A protein surface that mixes exposed hydrocarbon, charged side chains and open backbone poses an awkward chemical problem: a binder has to cover the greasy parts without burying polar groups that have no partner. The site on this antibiotic biosynthesis monooxygenase from Flavobacterium presented such a mixture, spread over helices, strands and a loop. The binder was a nanobody, and all the structures and binding effects described here were predicted by computer, not measured at the bench.

The target sequence: MNVNLTAIIKSHPGKEDALKQILFELVKGSRTEEACLQYDLHQVADEPNIFIFHEIWRSAAELEAHGQTPHIVKFIKDSETILLEPVKVYITNKIA

The starting nanobody: QVQLQESGGGLVQPGGSLRLSCAASGSIFLFNLLGWYRQDPGKGRELVALIDSDGSTNYAGSVKGRFTISRDNAKNTVYLEMSSLKPEDTAVYYCNASLEHGDYLIFSFWGQGTQVTVSS

The two are predicted to dock like this:
């Protein structure tokens, strides 16, 4: 069944524009995947170094495959000095 | 590819010690689970040791008390200290870095492996 995923990504202060560009490329790549049903990127209005993804994937196996894609590998490499903390991931159930 | 490079393998006598290192080409910040696995010819990979982001560790029963996993976030490196080595520890040892939440695997990357041979 579909997998709902929320991810929270924080840059060091002052690195938010660099992270944003990295995440734009990640969005482009991720949206080419057939299994990517939703891939929406939000920036927190009063904390601009914080970014939130709302994602829907067709299956758990295809989410795993997404984690092996060139655009994920590029995100990992490009972000290595930019992130303030580890990416927070939540697998969720839509309840309303 | 995210590159994980193992080193420190080799030939050692029973009762000996080795230290394996796994250097990541990127920040290990992105991974909440770092681990060592090993594989005998003709078998699947089996867990040896895990360390999570808060430093909690888990070991296979066959290595508990003899092996120690640790991490150095500043050097993007995970280690496996192996002591009291036995011929049964002979295997290719693989480093893994993953991001998991519940039963879901988000990222998972493997090293190329390093051979450990314990024989007299």
């Amino acid at each position: 069944m579909n997998v709902n995923l929320t991810a929270i990504i924080k840059s060091h202060p002052g690195k938010e524009d660099a992270l944003k560009q990295i995440l734009f490329e990640l969005v482009k790549g991720s949206r080419t995947e057939e299994a990517c049903l939703q891939y929406d990127l939000h920036q927190v209005a009063d904390e601009p170094n914080i970014f939130i993804f709302h994602e829907i994937w067709r299956s758990a196996a295809e989410l795993e495959a997404h984690g092996q894609t060139p655009h994920i590998v590029k995100f990992i490499k490009d972000s290595e000095t930019i992130l303030l903390e580890p990416v927070k991931v939540y697998i969720t159930n839509k309840i309303a | 590819q995210v590159q994980l490079q193992e080193s420190g393998g080799g030939l050692v006598q029973p009762g000996g010690s080795l230290r394996l290192s796994c250097a990541a080409s990127g920040s290990i910040f992105l991974f909440n689970l770092l681990g060592w696995y090993r594989q005998d010819p003709g078998k699947g990979r089996e867990l040896v040791a895990l360390i999570d982001s808060d430093g909690s560790t888990n070991y296979a029963g066959s290595v508990k008390g003899r092996f120690t996993i640790s991490r150095d976030n500043a050097k993007n490196t995970v280690y496996l200290e192996m002591s009291s080595l036995k011929p049964e520890d002979t295997a290719v040892y693989y480093c893994n870095a993953s991001l998991e939440h519940g039963d879901y695997l988000i990222f998972s990357f493997w090293g190329q492996g390093t051979q450990v041979t314990v024989s007299s």

Residues are numbered sequentially along each chain, not by an antibody convention. Each variant was built from, and compared with, the best design up to that point, called the baseline.

The first variant changed F to E at position 107, in CDR3, where the phenylalanine lay against target I72 and I76. The edit was predicted to be very harmful. The model could not place this nanobody on the target reliably, probably because a carboxylate is costly to strip of water and gains little from hydrocarbon neighbours. The starting design remained the baseline.

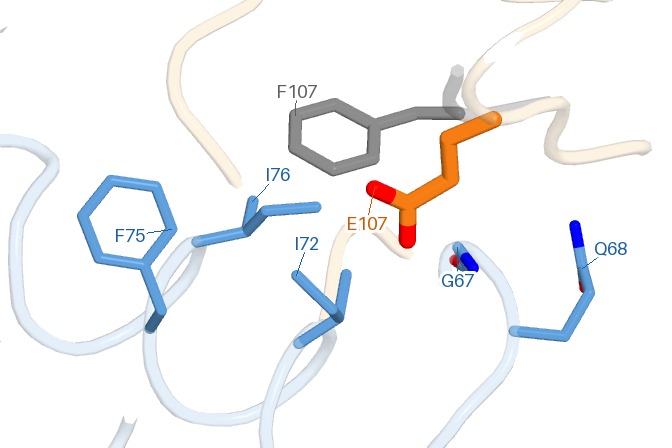
F to E at position 107, overlaid on the earlier pose, with the old side chain gray, the new one orange, and target residues including I72 and I76 blue. Only one of the repeated predictions is pictured each time, with dashes for its possible hydrogen bonds; a bond that most other predictions lack is treated as absent in the text.

The next variant combined G to Q at position 26, in CDR1, with L to P at position 99, in CDR3. The glycine had grazed target E80, and the leucine target V87 and V89. The pair came out far behind in the prediction, with no dependable binding geometry. Losing a glycine and adding a proline both restrict the backbone, so either edit could have distorted its loop.

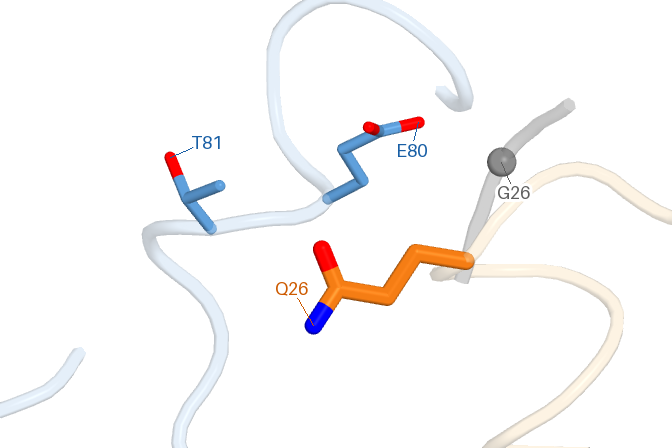
G to Q at position 26, with target E80 and T81.

In CDR1, L to Q at position 30 replaced a leucine that rested on target I76 and L83. The edit was predicted to be harmless but no help, and the baseline stayed. The glutamine only brushed target P86, while binder G26 gained a backbone hydrogen bond to target E80. That bond may have offset the lost hydrophobic contact.

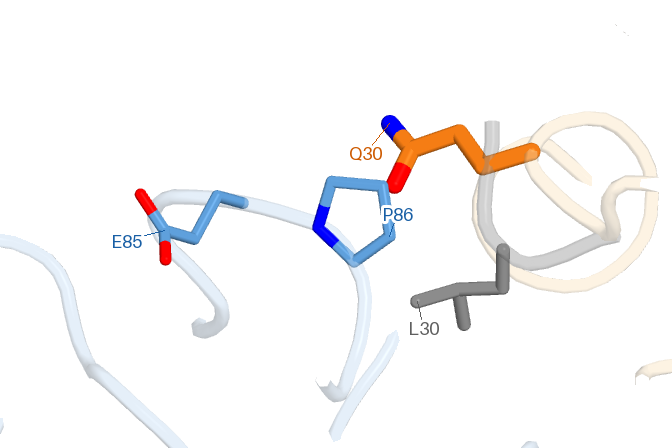
L to Q at position 30, with the old binder overlaid on the new pose beside target E85 and P86.

The same leucine, against target I76 and L83, was then exchanged for its isomer: L to I at position 30. This variant was expected to be a much stronger binder and became the baseline. The isoleucine kept both contacts and added target F75. Binder S27 gained a backbone-to-backbone hydrogen bond with target I76 and contact with S79, and the binder's framework residue N76 bonded to the backbone of target E80, although binder F107 left target I76. Branching closer to the backbone may have seated CDR1 more snugly against the helix.

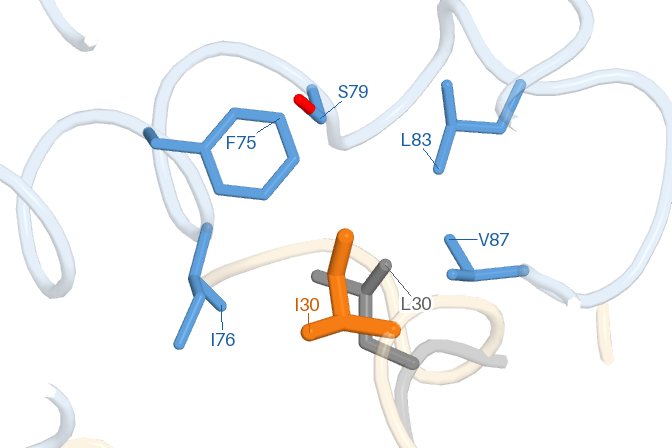
L to I at position 30, among target F75, I76, S79, L83 and V87.

Two CDR1 edits followed, S to K at position 27 and I to Q at position 30. The serine had bonded to target I76 and touched S79 and E80, while the isoleucine met target F75, I76 and L83. By the model, this variant was far less likely to bind, and no convincing pose emerged. Glutamine at 30 had earlier only matched the starting design, so it could explain the loss, leaving the lysine's effect unknown.

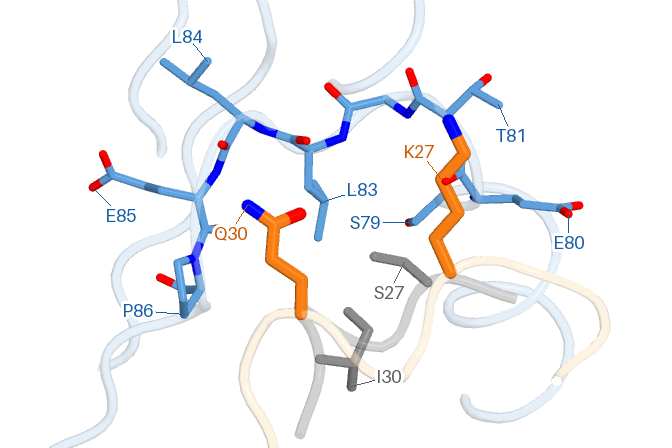
S to K at position 27 and I to Q at position 30, overlaid on the earlier pose near target S79 through P86.

At the end of CDR3, F to W at position 109 enlarged a ring that covered target V73 and I76. The edit was predicted to be helpful and was carried forward. Tryptophan retained both contacts and added a hydrogen bond to the backbone of target G67. Its ring has an NH donor that phenylalanine lacks, which plausibly suited a greasy patch bordered by backbone carbonyls.

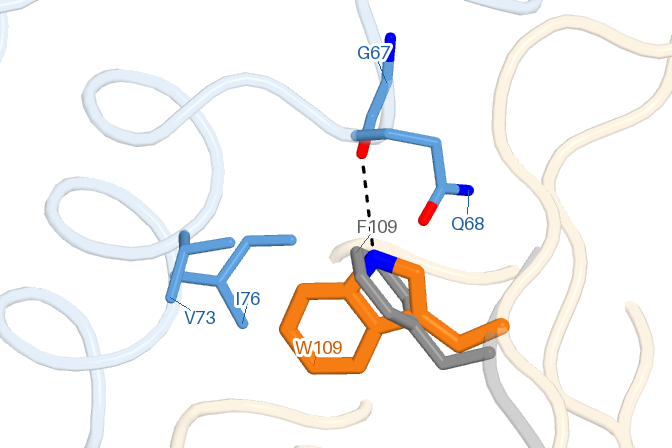
F to W at position 109, with target G67, Q68, V73 and I76.

Next came G to I at position 26, where the glycine lay just within reach of target I76, K77 and E80. The prediction put this variant far behind. The isoleucine packed against target I76 and K77, and CDR3 gained contacts too, but binder S27 lost its backbone bond to target I76 and its contact with S79. The added bulk seemed to have pushed the neighbouring backbone out of place.

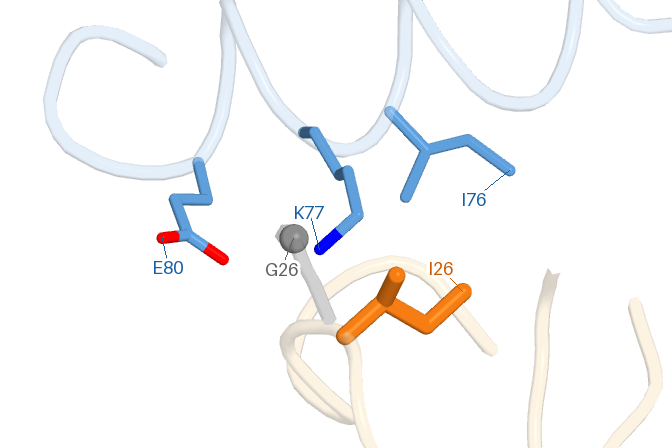
G to I at position 26, beside target I76, K77 and E80.

Another variant paired F to L at position 29 with I to L at position 30. The phenylalanine had stretched along target L83 through P86, its backbone bonded to that of V87, and the isoleucine had touched target F75, I76 and L83. The pair came out ahead in the prediction, and both edits entered the baseline. Binder L29 gave up target L84 but kept the bond, binder L30 and L99 now packed against target V87, and binder F107 regained target I76. Since isoleucine had earlier beaten leucine at 30, the preference there may have depended on its neighbour, but neither edit was isolated in this background.

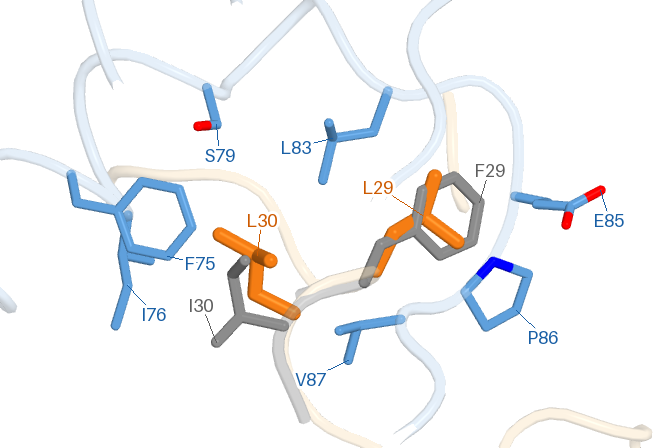
F to L at position 29 and I to L at position 30, with target residues including F75, I76, L83, P86 and V87.

In CDR3, Y to M at position 104 was combined with F to P at position 107. The tyrosine had sat against target V3, A60 and I91, and the phenylalanine against target G67, I72 and I76. The result was expected to be a much weaker binder, and its placement was uncertain. Proline removes both the aromatic ring and a backbone NH, making it a reasonable suspect, though the methionine may have contributed.

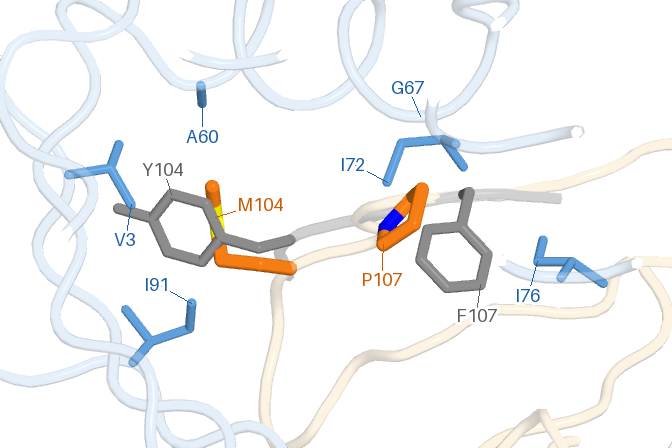
Y to M at position 104 and F to P at position 107, with target V3, A60, G67, I72, I76 and I91.

The edit S to D at position 27 altered the serine that touched target S79 and E80 and shared a backbone bond with I76. It was predicted to be harmful. Aspartate kept those interactions and even reached target L83, but binder N76 lost its bond to the backbone of target E80. That loss, or repulsion between the aspartate and E80, could have outweighed the added contact.

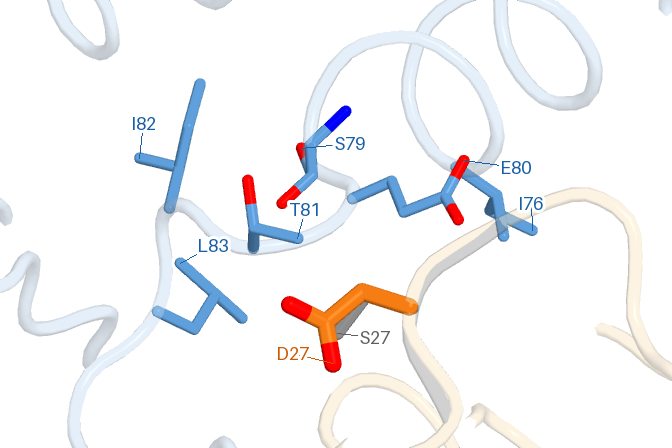
S to D at position 27, with target I76 and S79 through L83.

The following variant joined G to T at position 26 with L to P at position 105. The glycine had skimmed target I76, K77 and E80, and the leucine had leaned on target E64. Binding was much less likely, by the model. Proline still touched E64, and threonine packed on target I76 and bonded to its backbone. However, binder S27 again lost its hold on target I76 and S79, and binder L30 left target V87. The resemblance to isoleucine at 26 suggested the same crowding, without clearing the proline.

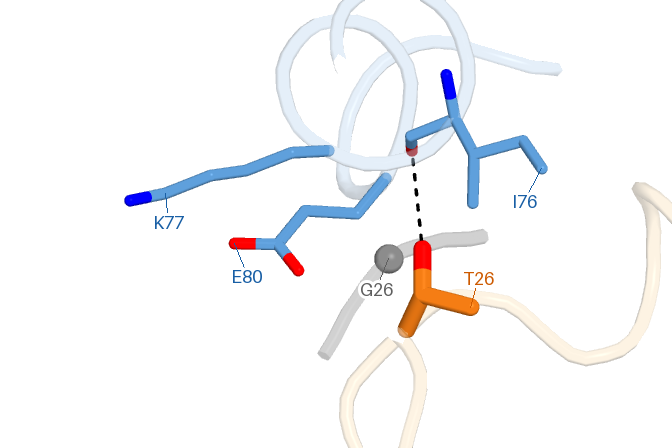
G to T at position 26, beside target I76, K77 and E80.

A CDR2 edit, S to F at position 53, accompanied Y to M at position 104. The serine had touched target P86, and the tyrosine target V3, A60 and I91. This variant fell behind in the prediction. Both new residues kept those partners, and some contacts formed elsewhere, but binder L30, N76 and L99 lost interactions with target L83, E80 and V87, respectively. The bulkier residue at 53 may have shifted the nanobody, though the two edits could not be separated.

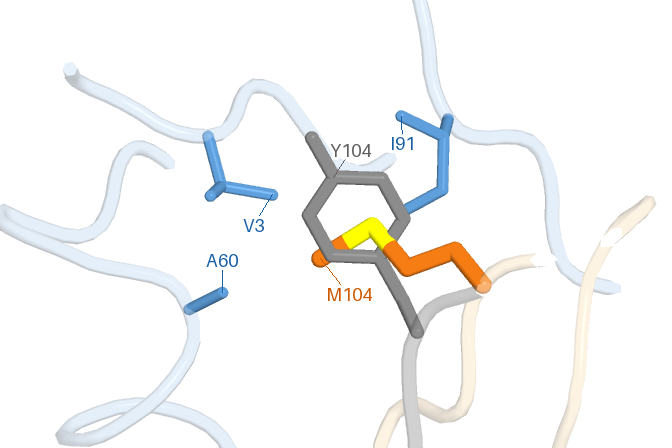
Y to M at position 104, with target V3, A60 and I91.

Then F to V at position 31, in CDR1, was tried with Y to F at position 104. The phenylalanine had rested on target I76, and the tyrosine on target V3, A60 and I91. Together the edits were predicted to be very harmful. The ring at 104 kept its neighbours, but valine merely grazed target V87, and binder L30 and W109 lost target V87 and V73, respectively. Valine was probably too short to replace the ring, although the missing tyrosine hydroxyl may also have mattered.

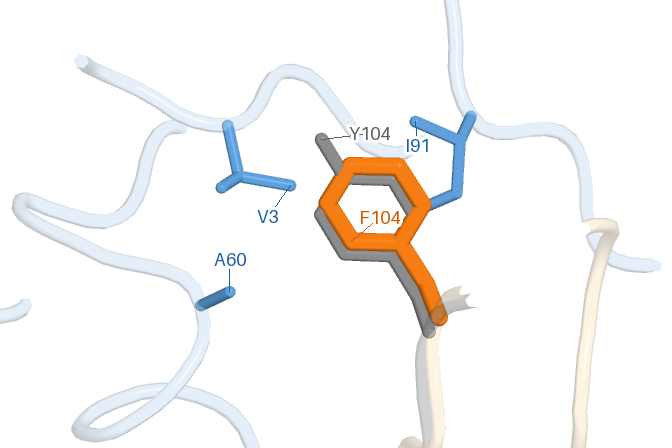
Y to F at position 104, with target V3, A60 and I91.

Elsewhere in CDR3, H to F at position 101 came with S to Q at position 108. The histidine had lain along target V89, Y90 and I91, bonding to the backbone of I91, and the serine's backbone had bonded to target Q68. The variant came out about level in the prediction and was not adopted. Phenylalanine retained only target V89, and glutamine scarcely reached Q68. The contacts did not explain why these losses cost so little.

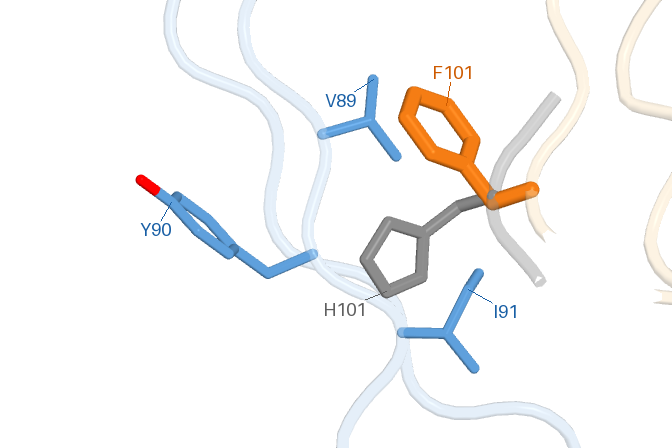
H to F at position 101, along target V89, Y90 and I91.

With G to K at position 26, a long, positive side chain replaced the glycine at the fringe of target I76, K77 and E80. A much weaker binder was expected, and the model found no trustworthy pose. Lysine might in principle have paired with E80, but K77 was also close. Its fate matched that of the other substitutions here, suggesting a need for glycine's small size or backbone freedom.

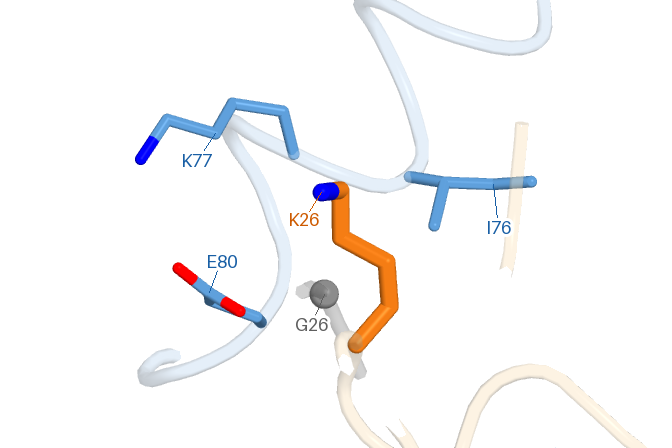
G to K at position 26, beside target I76, K77 and E80.

The edit L to I at position 29 reshaped a residue that touched target L83, E85 and P86 and shared a backbone bond with V87. It came out far behind in the prediction. Isoleucine lost both P86 and that bond, and binder S27 and L99 slipped from target S79 and V87, despite new framework contacts elsewhere. A branch next to the backbone probably hindered the close approach of the two main chains.

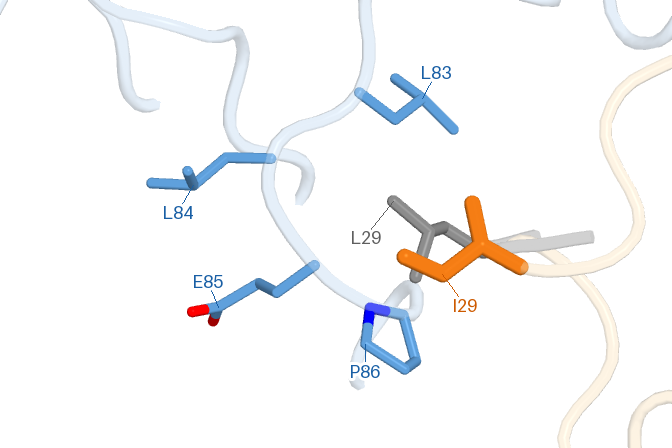
L to I at position 29, with target L83, L84, E85 and P86.

Two polar residues entered CDR3 through L to H at position 99 and Y to Q at position 104. The leucine had covered target V87 and V89, and the tyrosine target V3, A60 and I91. The model rated this variant less likely to bind. Histidine kept only V89, while glutamine touched target A60 and L63 and bonded to the backbone of A60, but left V3 and I91. Binder H101 and I106 also lost strand contacts. The new hydrogen bond apparently did not repay the lost hydrophobic packing.

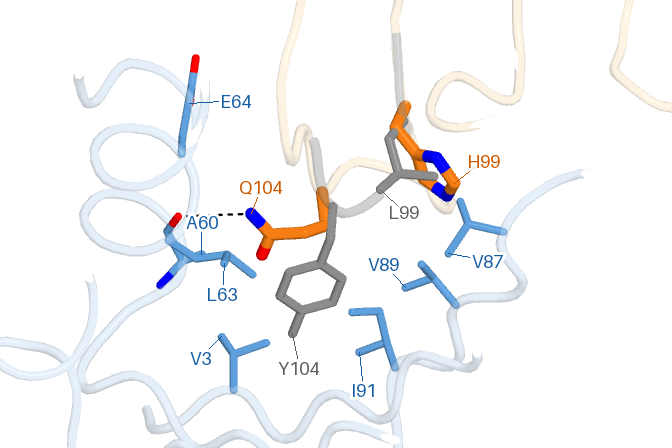
L to H at position 99 and Y to Q at position 104, with target residues including V3, A60, L63, V87, V89 and I91.

The edit F to M at position 31 put a flexible chain in place of the ring on target I76. It was predicted to be harmful. Methionine made only glancing contact with I76, and binder W109 lost that residue as well, although binder V2 moved onto it. As with valine, the likely lesson was that hydrophobicity alone could not replace the ring's size and shape.

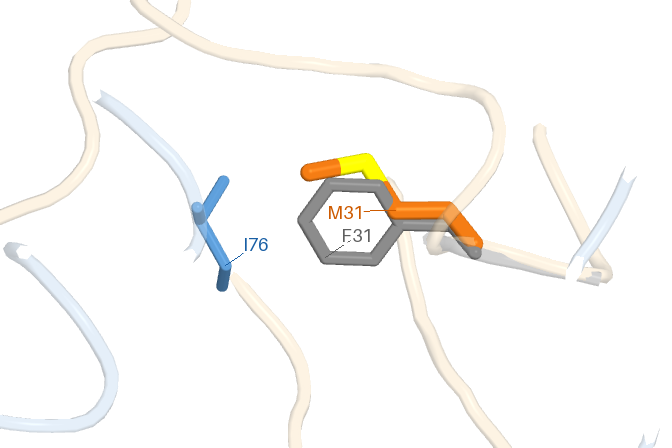
F to M at position 31, with target I76.

The best design overall was therefore the baseline carrying F to L at position 29 and F to W at position 109, with position 30 back at its original leucine. It was expected to be a much stronger binder than the starting nanobody, and its interface was modelled with confidence.

The final sequence: QVQLQESGGGLVQPGGSLRLSCAASGSILLFNLLGWYRQDPGKGRELVALIDSDGSTNYAGSVKGRFTISRDNAKNTVYLEMSSLKPEDTAVYYCNASLEHGDYLIFSWWGQGTQVTVSS

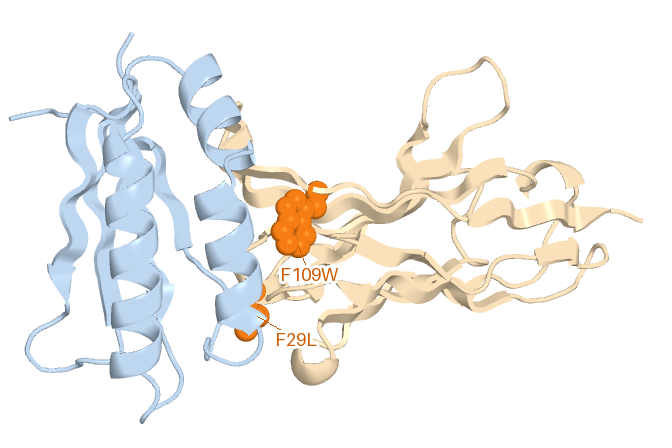
The whole final complex, with the target pale blue, the binder pale orange, and side chains that differ from the start as orange spheres.

Taken together, the predictions favored hydrophobic packing arranged so that backbone hydrogen bonds survived. In CDR1, that meant glycine at 26, serine at 27 and leucine at 29, with the backbones of the latter two bonded to target I76 and V87. It also meant leucine or isoleucine at 30, depending on context, against target F75, I76 and L83, and phenylalanine at 31 on target I76.

In CDR3, they favored phenylalanine at 107 over target I72 and I76, and tryptophan at 109 over target V73 and I76. Leucine at 99 and tyrosine at 104 covered the target's strands, although the evidence for both came only from paired edits, while binder positions 101 and 108 tolerated the one joint change tried. The predictions argued against adding a side chain at 26, negative charge at 27 or 107, isoleucine at 29 and loss of the ring at 31, and less directly against proline in CDR3. Extra contacts were a poor trade when they came at the expense of CDR1's backbone bonds to the target.